# Mutating a nanobody against a rhodanese domain-containing protein

Target, a rhodanese domain-containing protein from candidate-phyla bacteria: MTRFKTAAALIGFPVLTLFCGDVSTISPAKALEMIKNPATYLVDVRSVAEYYLVGHPVQAYNIPLTFWNETRQDFEPNENFVRDIKERFRTNDVLAFICRSGGRSRRAAEEALKAGFAEVYNVDEGFEGEKDENGLRTVGGWRNRGLPYTYEINRDLIYRGSKAGGDSR

Starting nanobody: EVQLVESGGGLVQTGGSLRLSCTASGSSIRPYNLGWYRQVPGTQYELVAGIDVNGTTRYEDSVKGRFTISRDNAKNTLYLQMNSLKPEDTGMYYCAGVSDTEDYISWGQGTQVTVSS

Predicted structure:
């Protein structure tokens, strides 16, 4: 909700509702269908290590929303995330974001929407899905649903952003 | 959480061999997907070889047939046997792990491999 008027009396009440911060959510299967279209891309926003070691959806680009900071033993923001996606995509491209289980990718889609990408999606359930009662990731997700994924290193899809060759872990 | 320390790097002639070790402490490597990465300064990290929790291995094309990754969960150690080394194998080699059960990633500090002609 964005207010156009301030000050005193305020004449009337239209609060112009801008649709911002809200991101469309799609299933993994829908995301696979969508990336068959021209100018439509799947963007994996997990860390470089997750993309490589856990595997990733076929055709997914890796542009991390966060990096692992070994000293702090915690994730830290990719301060250049918006620049990184704009170096690879145009704002009229359709972007579907995926992460481990849906949280990071929702934030990534919100960032891209704010940056002027007109059509963005969060892939629900992520790549690995959620933990079951035994702590294993068996509940939903791209991989558990049997959708195509790979460990192949495709040099056209790996992270090539501003932190490439440095702290991109 | 697990802490990883690499060893076994050094200077070696073309055609030579080195064996890298990555010793873990703090907890077991058993639930970890593990790998070796290398970096030439100013370039991206490149996955050299990976081995998952089930022991399934994978290799970058340029090292297939020359390098062998292995894990010994009982010794809490990851290995990379590097044979028929070439100058393009020169770089800083890191081991890394992503836990299958926890939201945790671990990286080692790196060990230098230099292959001279």
């Amino acid at each position: 909700m964005t207010r156009f008027k301030t000050a005193a009396a305020l004449i009337g009440f239209p609060v112009l509702t801008l649709f911002c911060g809200d991101v469309s959510t799609i299933s993994p299967a829908k995301a696979l269908e969508m990336i068959k279209n021209p100018a439509t891309y799947l963007v994996d926003v997990r860390s470089v290590a997750e993309y490589y070691l856990v595997g990733h959806p076929v055709q997914a680009y890796n542009i991390p929303l966060t990096f692992w900071n070994e000293t702090r033993q915690d994730f830290e923001p990719n301060e250049n995330f918006v620049r990184d996606i704009k170096e690879r995509f145009r704002t009229n491209d359709v972007l579907a974001f995926i992460c481990r289980s849906g949280g990071r990718s929702r934030r990534a889609a919100e960032e891209a929407l704010k940056a002027g990408f007109a059509e963005v999606y969060n892939v629900d359930e992520g790549f690995e899905g959620e933990k079951d009662e035994n702590g294993l990731r068996t509940v939903g997700g791209w991989r558990n649903r049997g959708l195509p994924y790979t460990y192949e290193i495709n040099r056209d899809l790996i992270y090539r952003g501003s932190k490439a060759g440095g702290d991109s872990r | 959480e697990v802490q990883l320390v690499e060893s076994g790097g050094g200077l070696v002639q073309t055609g030579g061999s080195l064996r890298l070790s990555c010793t873990a402490s703090g907890s077991s490597i058993r639930p970890y997907n593990l790998g070796w990465y290398r970096q030439v300064p100013g370039t991206q990290y490149e996955l050299v070889a990976g081995i998952d929790v089930n022991g399934t291995t994978r290799y970058e094309d340029s090292v297939k047939g020359r390098f062998t990754i292995s894990r010994d969960n009982a010794k809490n150690t990851l290995y990379l046997q590097m044979n028929s080394l070439k100058p393009e194998d020169t770089g800083m080699y890191y081991c890394a792990g992503v836990s299958d059960t926890e939201d945790y990633i671990s990286w080692g500090q790196g060990t230098q491999v230099t292959v001279s002609s």

The target site combines a helical patch (A49, E50, Y52, L53, V54), strand residues W68, Q73 and F75, and charged loop residues including R100, E128, K131 and R137. The nanobody meets it mainly through CDR3 and its framework.

Numbering runs sequentially along each chain, without an antibody scheme, and residues below belong to the nanobody unless assigned to the target. All structures and binding effects here are computed, not measured. Each design modifies the template, the best sequence so far, which is initially the starting nanobody.

## V98I + I105F

Problem: What follows from enlarging two hydrophobic CDR3 residues with V98I + I105F?

Solution: Predicted affinity decreases sharply. In the template, V98 rests on target A49, E50, L53 and V54, and I105 on target E50, W68 and F75. The mutant cannot be placed reliably, so contacts cannot show which mutation is responsible.

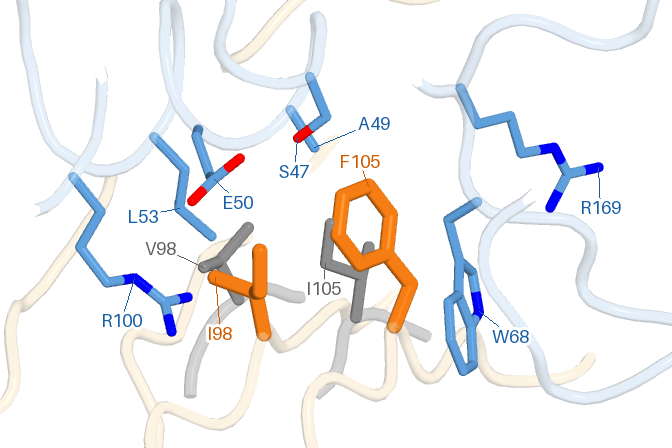
V98I and I105F near target L53 and W68, with old side chains gray, new ones orange and target residues blue. Here and below, any dashes link polar atoms that lie close in one sampled model; the description keeps to bonds found in a majority of the models.

## L34F + Y104F

Problem: How does L34F + Y104F, placing phenylalanines in CDR1 and CDR3, fare?

Solution: It is predicted to be very damaging. L34 only grazes target L53, while Y104 lies against target W68 and hydrogen-bonds to target Q73. Phenylalanine lacks tyrosine's hydroxyl, but without a dependable complex the cause stays open.

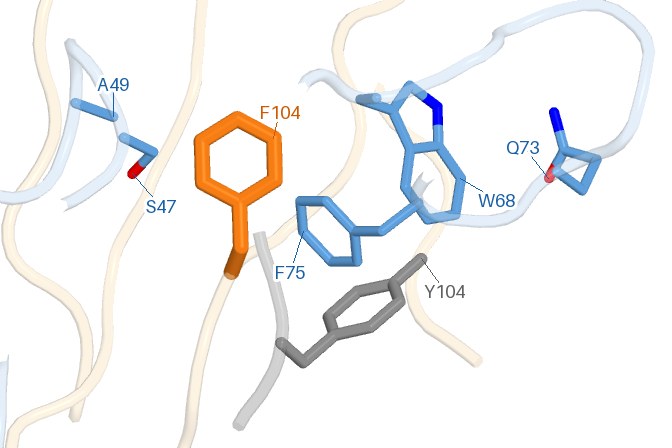
Y104F beside target W68, Q73 and F75.

## N33V + V98W

Problem: What does N33V + V98W, making a CDR1 residue nonpolar and a CDR3 residue bulky, do?

Solution: The predicted effect is strongly negative. N33 and V98 both touch target L53 in the template, whereas the mutant has no clear binding mode. Tryptophan may be too large to sit against the helix.

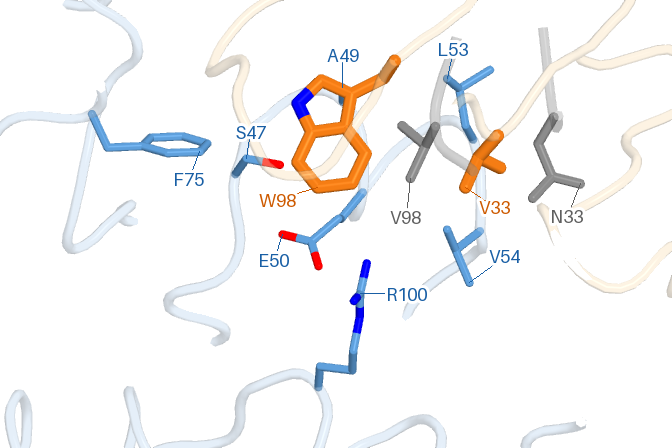
N33V and V98W around target E50, L53 and V54.

## L34F + Y104Q

Problem: What happens with L34F + Y104Q, which puts an amide at CDR3 position 104?

Solution: The pair is predicted to be tolerated, and the template stays unchanged. F34 still only brushes target L53, and Q104 gives up the contacts with target W68 and Q73, suggesting they are dispensable. Hydroxyl loss alone therefore cannot explain L34F + Y104F.

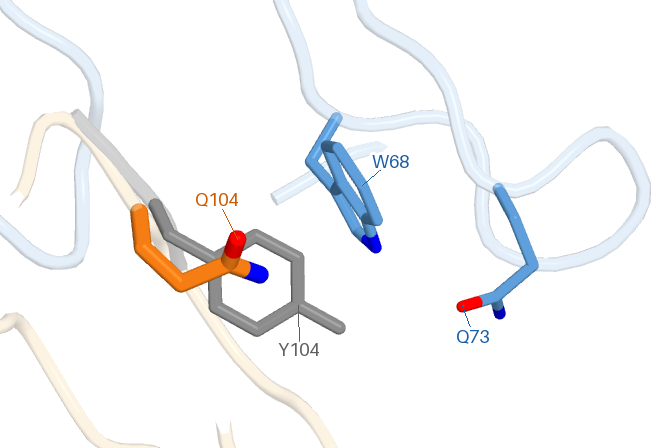
Y104Q beside target W68 and Q73.

## A96M + V98Y

Problem: How does extra bulk early in CDR3, from A96M + V98Y, affect binding?

Solution: Predicted affinity decreases greatly. M96 reaches target A49 and L53, where alanine made little contact. Y98 leaves target A49, E50 and L53 and hydrogen-bonds to target R100 and E128, while Y45, S99 and T101 lose hydrogen bonds. The added bulk may displace the loop.

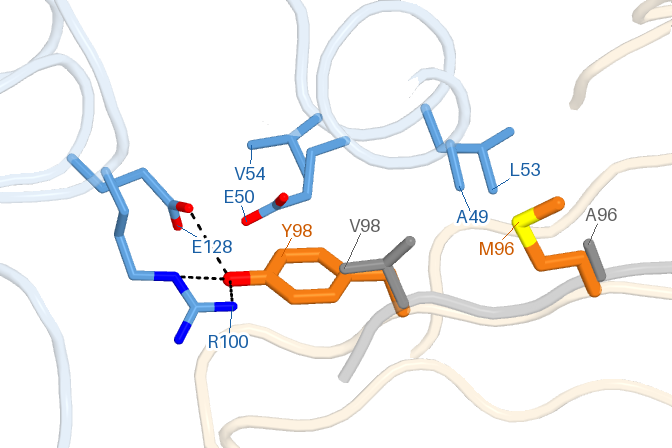
A96M and V98Y among target A49, L53, R100 and E128.

## Y104V + I105L

Problem: What is the effect of the neighboring aliphatic CDR3 mutations Y104V + I105L?

Solution: They are predicted to be severely damaging. The original pair covers target W68, Q73 and F75, with I105's backbone hydrogen-bonded to that tryptophan. No trustworthy complex emerges to explain the loss.

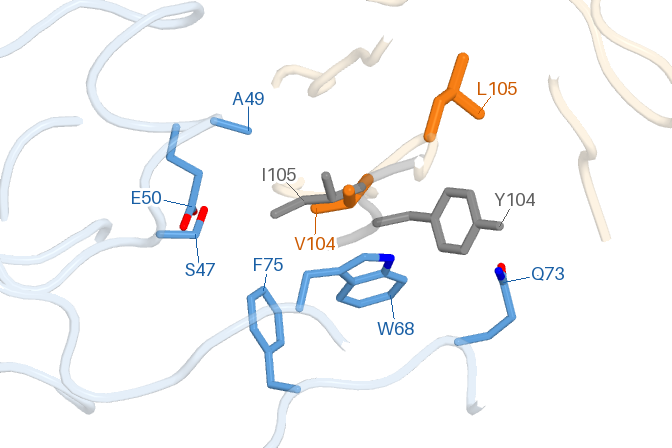
Y104V and I105L overlaid on the template's pose near target W68, Q73 and F75.

## L34N + T101S

Problem: What comes of L34N + T101S, in CDR1 and CDR3 respectively?

Solution: The predicted effect is negative. N34 still skims target L53, and S101 keeps the backbone hydrogen bond to target K131. Elsewhere, hydrogen bonds to target Q73, R100 and R169 disappear despite added framework packing, so the cost appears indirect.

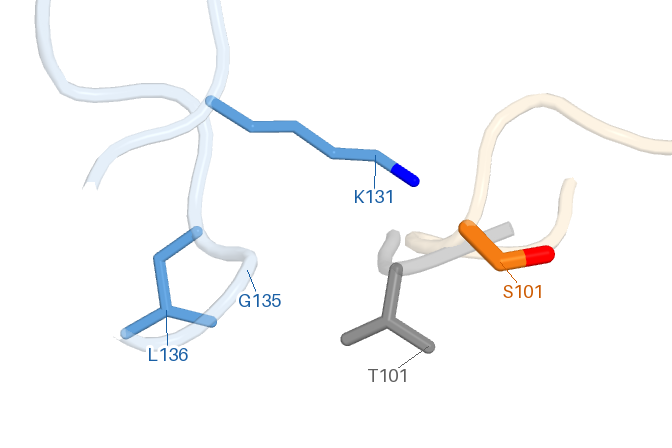
T101S near target K131, G135 and L136.

## G35R + Y104R

Problem: How does G35R + Y104R, adding positive charge to CDR1 and CDR3, perform?

Solution: Predicted affinity decreases steeply. G35 sits at the fringe of target L53, and Y104 against target W68 and Q73. Arginine may not fit in glycine's place, although the mutant's position is too uncertain to tell.

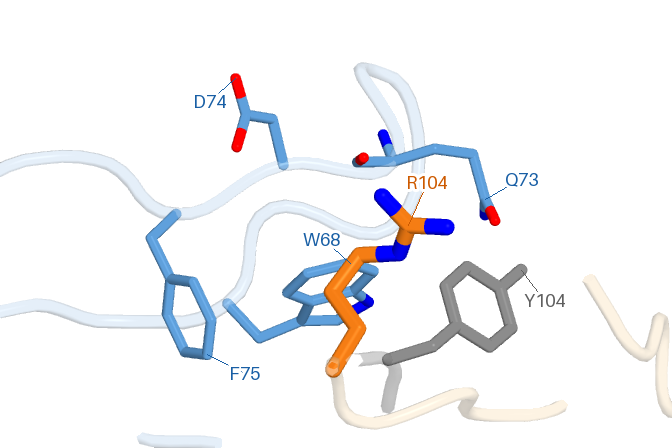
Y104R superimposed on the template's pose beside target W68 and Q73.

## P31L + D100S

Problem: What results when P31L + D100S replaces a CDR1 proline and a CDR3 acid?

Solution: The pair is predicted to be advantageous, and this design becomes the template. L31 reaches target L136, whereas proline had no lasting contact. D100 lay near the likewise negative target E128; neutral S100 instead makes a backbone hydrogen bond to target R137. E102 gains a salt bridge to target K131, though R58 and D103 lose polar contacts. Relieved repulsion and new packing could both contribute.

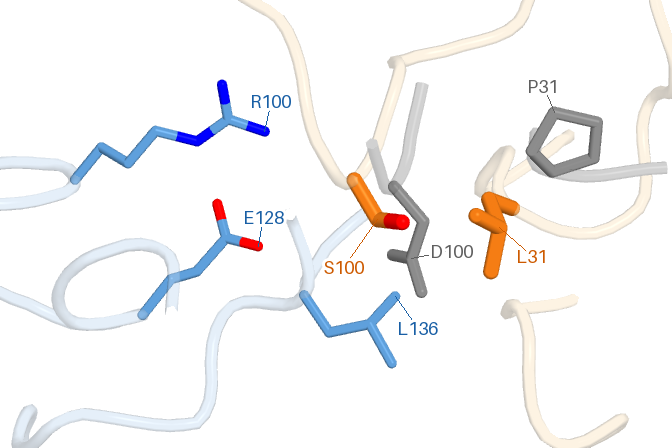
P31L and D100S near target R100, E128 and L136.

## V98I + I105M

Problem: What does V98I + I105M, keeping both CDR3 positions hydrophobic, do?

Solution: Predicted affinity increases, and both mutations join the template. I98 rests on target A49, E50 and L53. M105 retains packing against target A49, W68 and F75 but loses the backbone hydrogen bond. The contrast with V98I + I105F suggests that flexible methionine fits better than a rigid ring, although the templates differ.

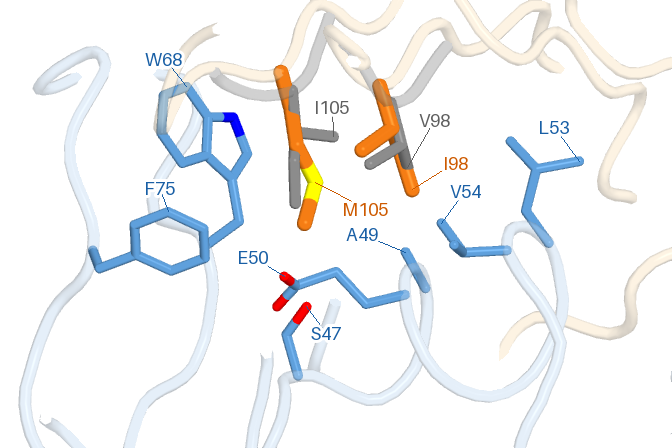
V98I and I105M against target A49, L53, W68 and F75.

## I51P + D103W

Problem: How does I51P + D103W, altering CDR2 and CDR3, fare?

Solution: The predicted effect is strongly negative. I51 has no persistent target contact, while D103 touches target F75 and forms a salt bridge with target R100. The mutant cannot be positioned convincingly; tryptophan removes that charge, and proline may distort the nanobody's backbone.

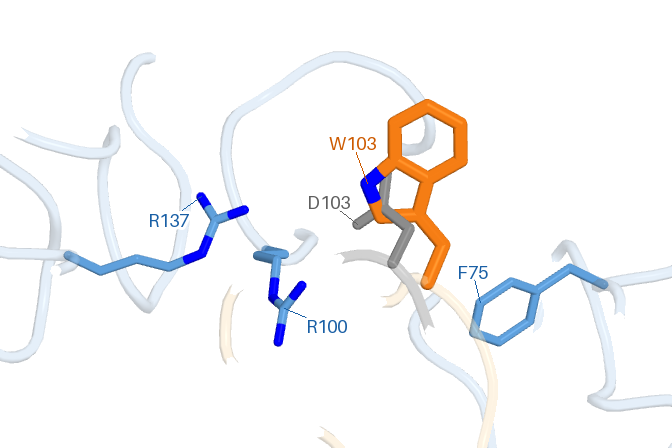
D103W overlaid on the template's pose near target F75, R100 and R137.

## N33Y + R58N

Problem: What happens when N33Y + R58N enlarges a CDR1 residue and shortens a CDR2 residue?

Solution: The predicted effect is positive, making this the template. Y33 extends asparagine's contact with target L53 to target V54 and hydrogen-bonds to target R143, plausibly suiting a nonpolar patch with a polar rim. N58 stays against target Y151 but lacks arginine's hydrogen bonds to the backbone of target Y52 and L53. D52 gains a hydrogen bond to target Y151. Neither mutation can be credited alone.

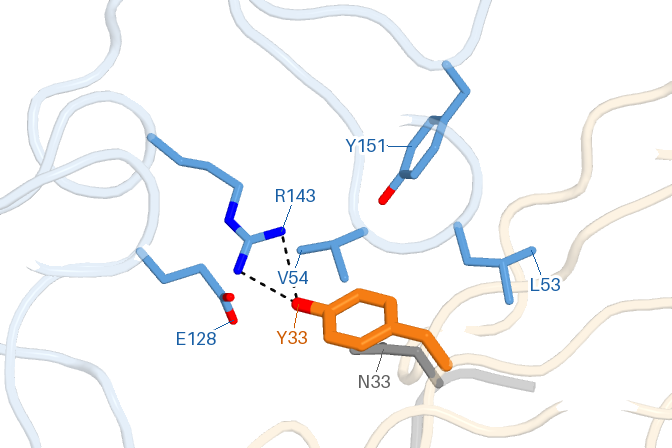
N33Y among target L53, V54 and R143.

## L34F + S99R

Problem: What follows from the larger CDR1 and CDR3 side chains of L34F + S99R?

Solution: They are predicted to be highly damaging. L34 hardly meets target L53, while S99's backbone hydrogen-bonds to target R100. No reliable complex is found. Since L34F was tolerated alongside Y104Q, suspicion falls on R99, which may crowd or repel the target arginine.

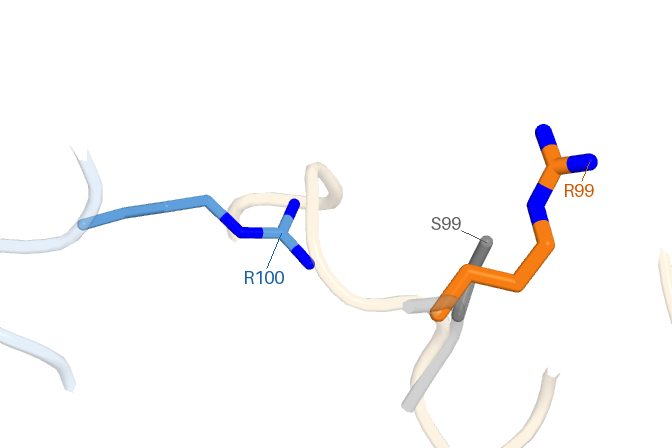
S99R superimposed on the template's pose beside target R100.

## I98Y + S100Y

Problem: What is the effect of adding two CDR3 tyrosines with I98Y + S100Y?

Solution: Predicted affinity decreases sharply. Y98 exchanges packing against target A49 and L53 for contacts that include hydrogen bonds to target E50 and R100. Y100 adds packing against target L136 and R137, but Y33 loses its bond to target R143. As with A96M + V98Y, new contacts may not compensate for poorer coverage of the helix.

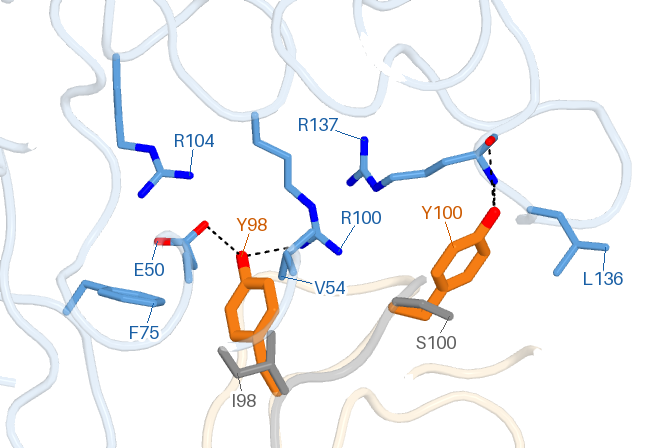
I98Y and S100Y among target E50, R100, L136 and R137.

## N58W + M105V

Problem: How does N58W + M105V, adding bulk in CDR2 and removing it in CDR3, perform?

Solution: It is predicted to be very damaging. W58 spreads from target Y151 onto target E152 and I153. V105 keeps target W68 and F75 but no longer reaches target A49. T101, E102 and W107 lose polar contacts, suggesting that CDR3 sits less well.

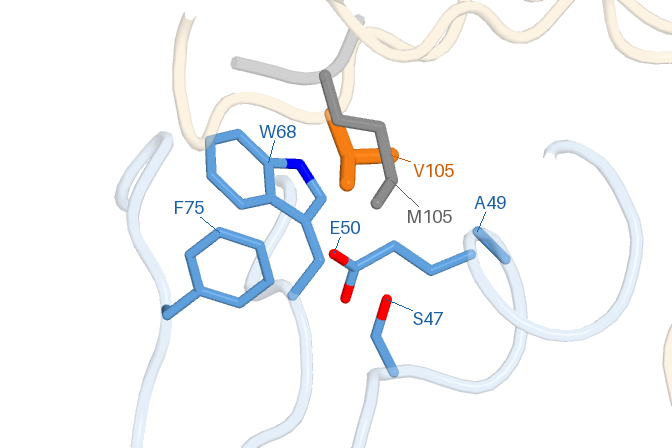
M105V near target A49, W68 and F75.

## What the target wants

The best design carries P31L + N33Y + R58N + V98I + D100S + I105M, and its predicted binding is far better than that of the starting nanobody.

Final sequence: EVQLVESGGGLVQTGGSLRLSCTASGSSIRLYYLGWYRQVPGTQYELVAGIDVNGTTNYEDSVKGRFTISRDNAKNTLYLQMNSLKPEDTGMYYCAGISSTEDYMSWGQGTQVTVSS

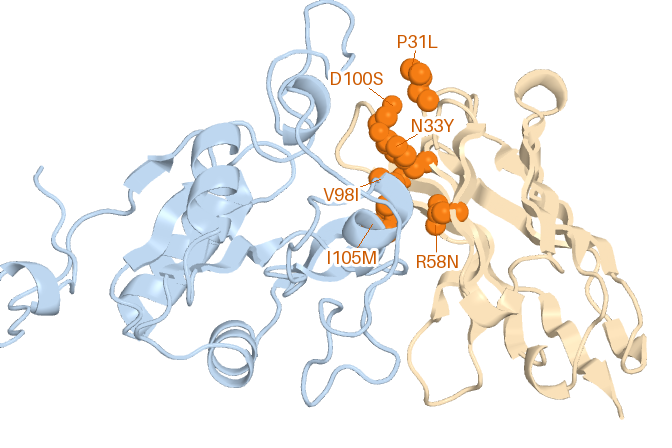
The final complex, with the target pale blue, the nanobody pale orange and mutated side chains as orange spheres.

The predictions favor covering the target helix with a branched aliphatic residue at 98 and tyrosine at 33, supported by framework Y37 and L47. They favor methionine at 105 against target W68 and F75, a small neutral residue at 100, and retained acids at 102 and 103 facing target K131, R100 and R137. L31 and N58 accompany these gains, though paired mutations leave individual contributions uncertain.

The predictions disfavor designs with aromatics at 98, phenylalanine, leucine or valine at 105, or arginine at 35, 99 or 104. Bulk that adds contacts while disrupting CDR3's existing hydrogen bonds is also best avoided.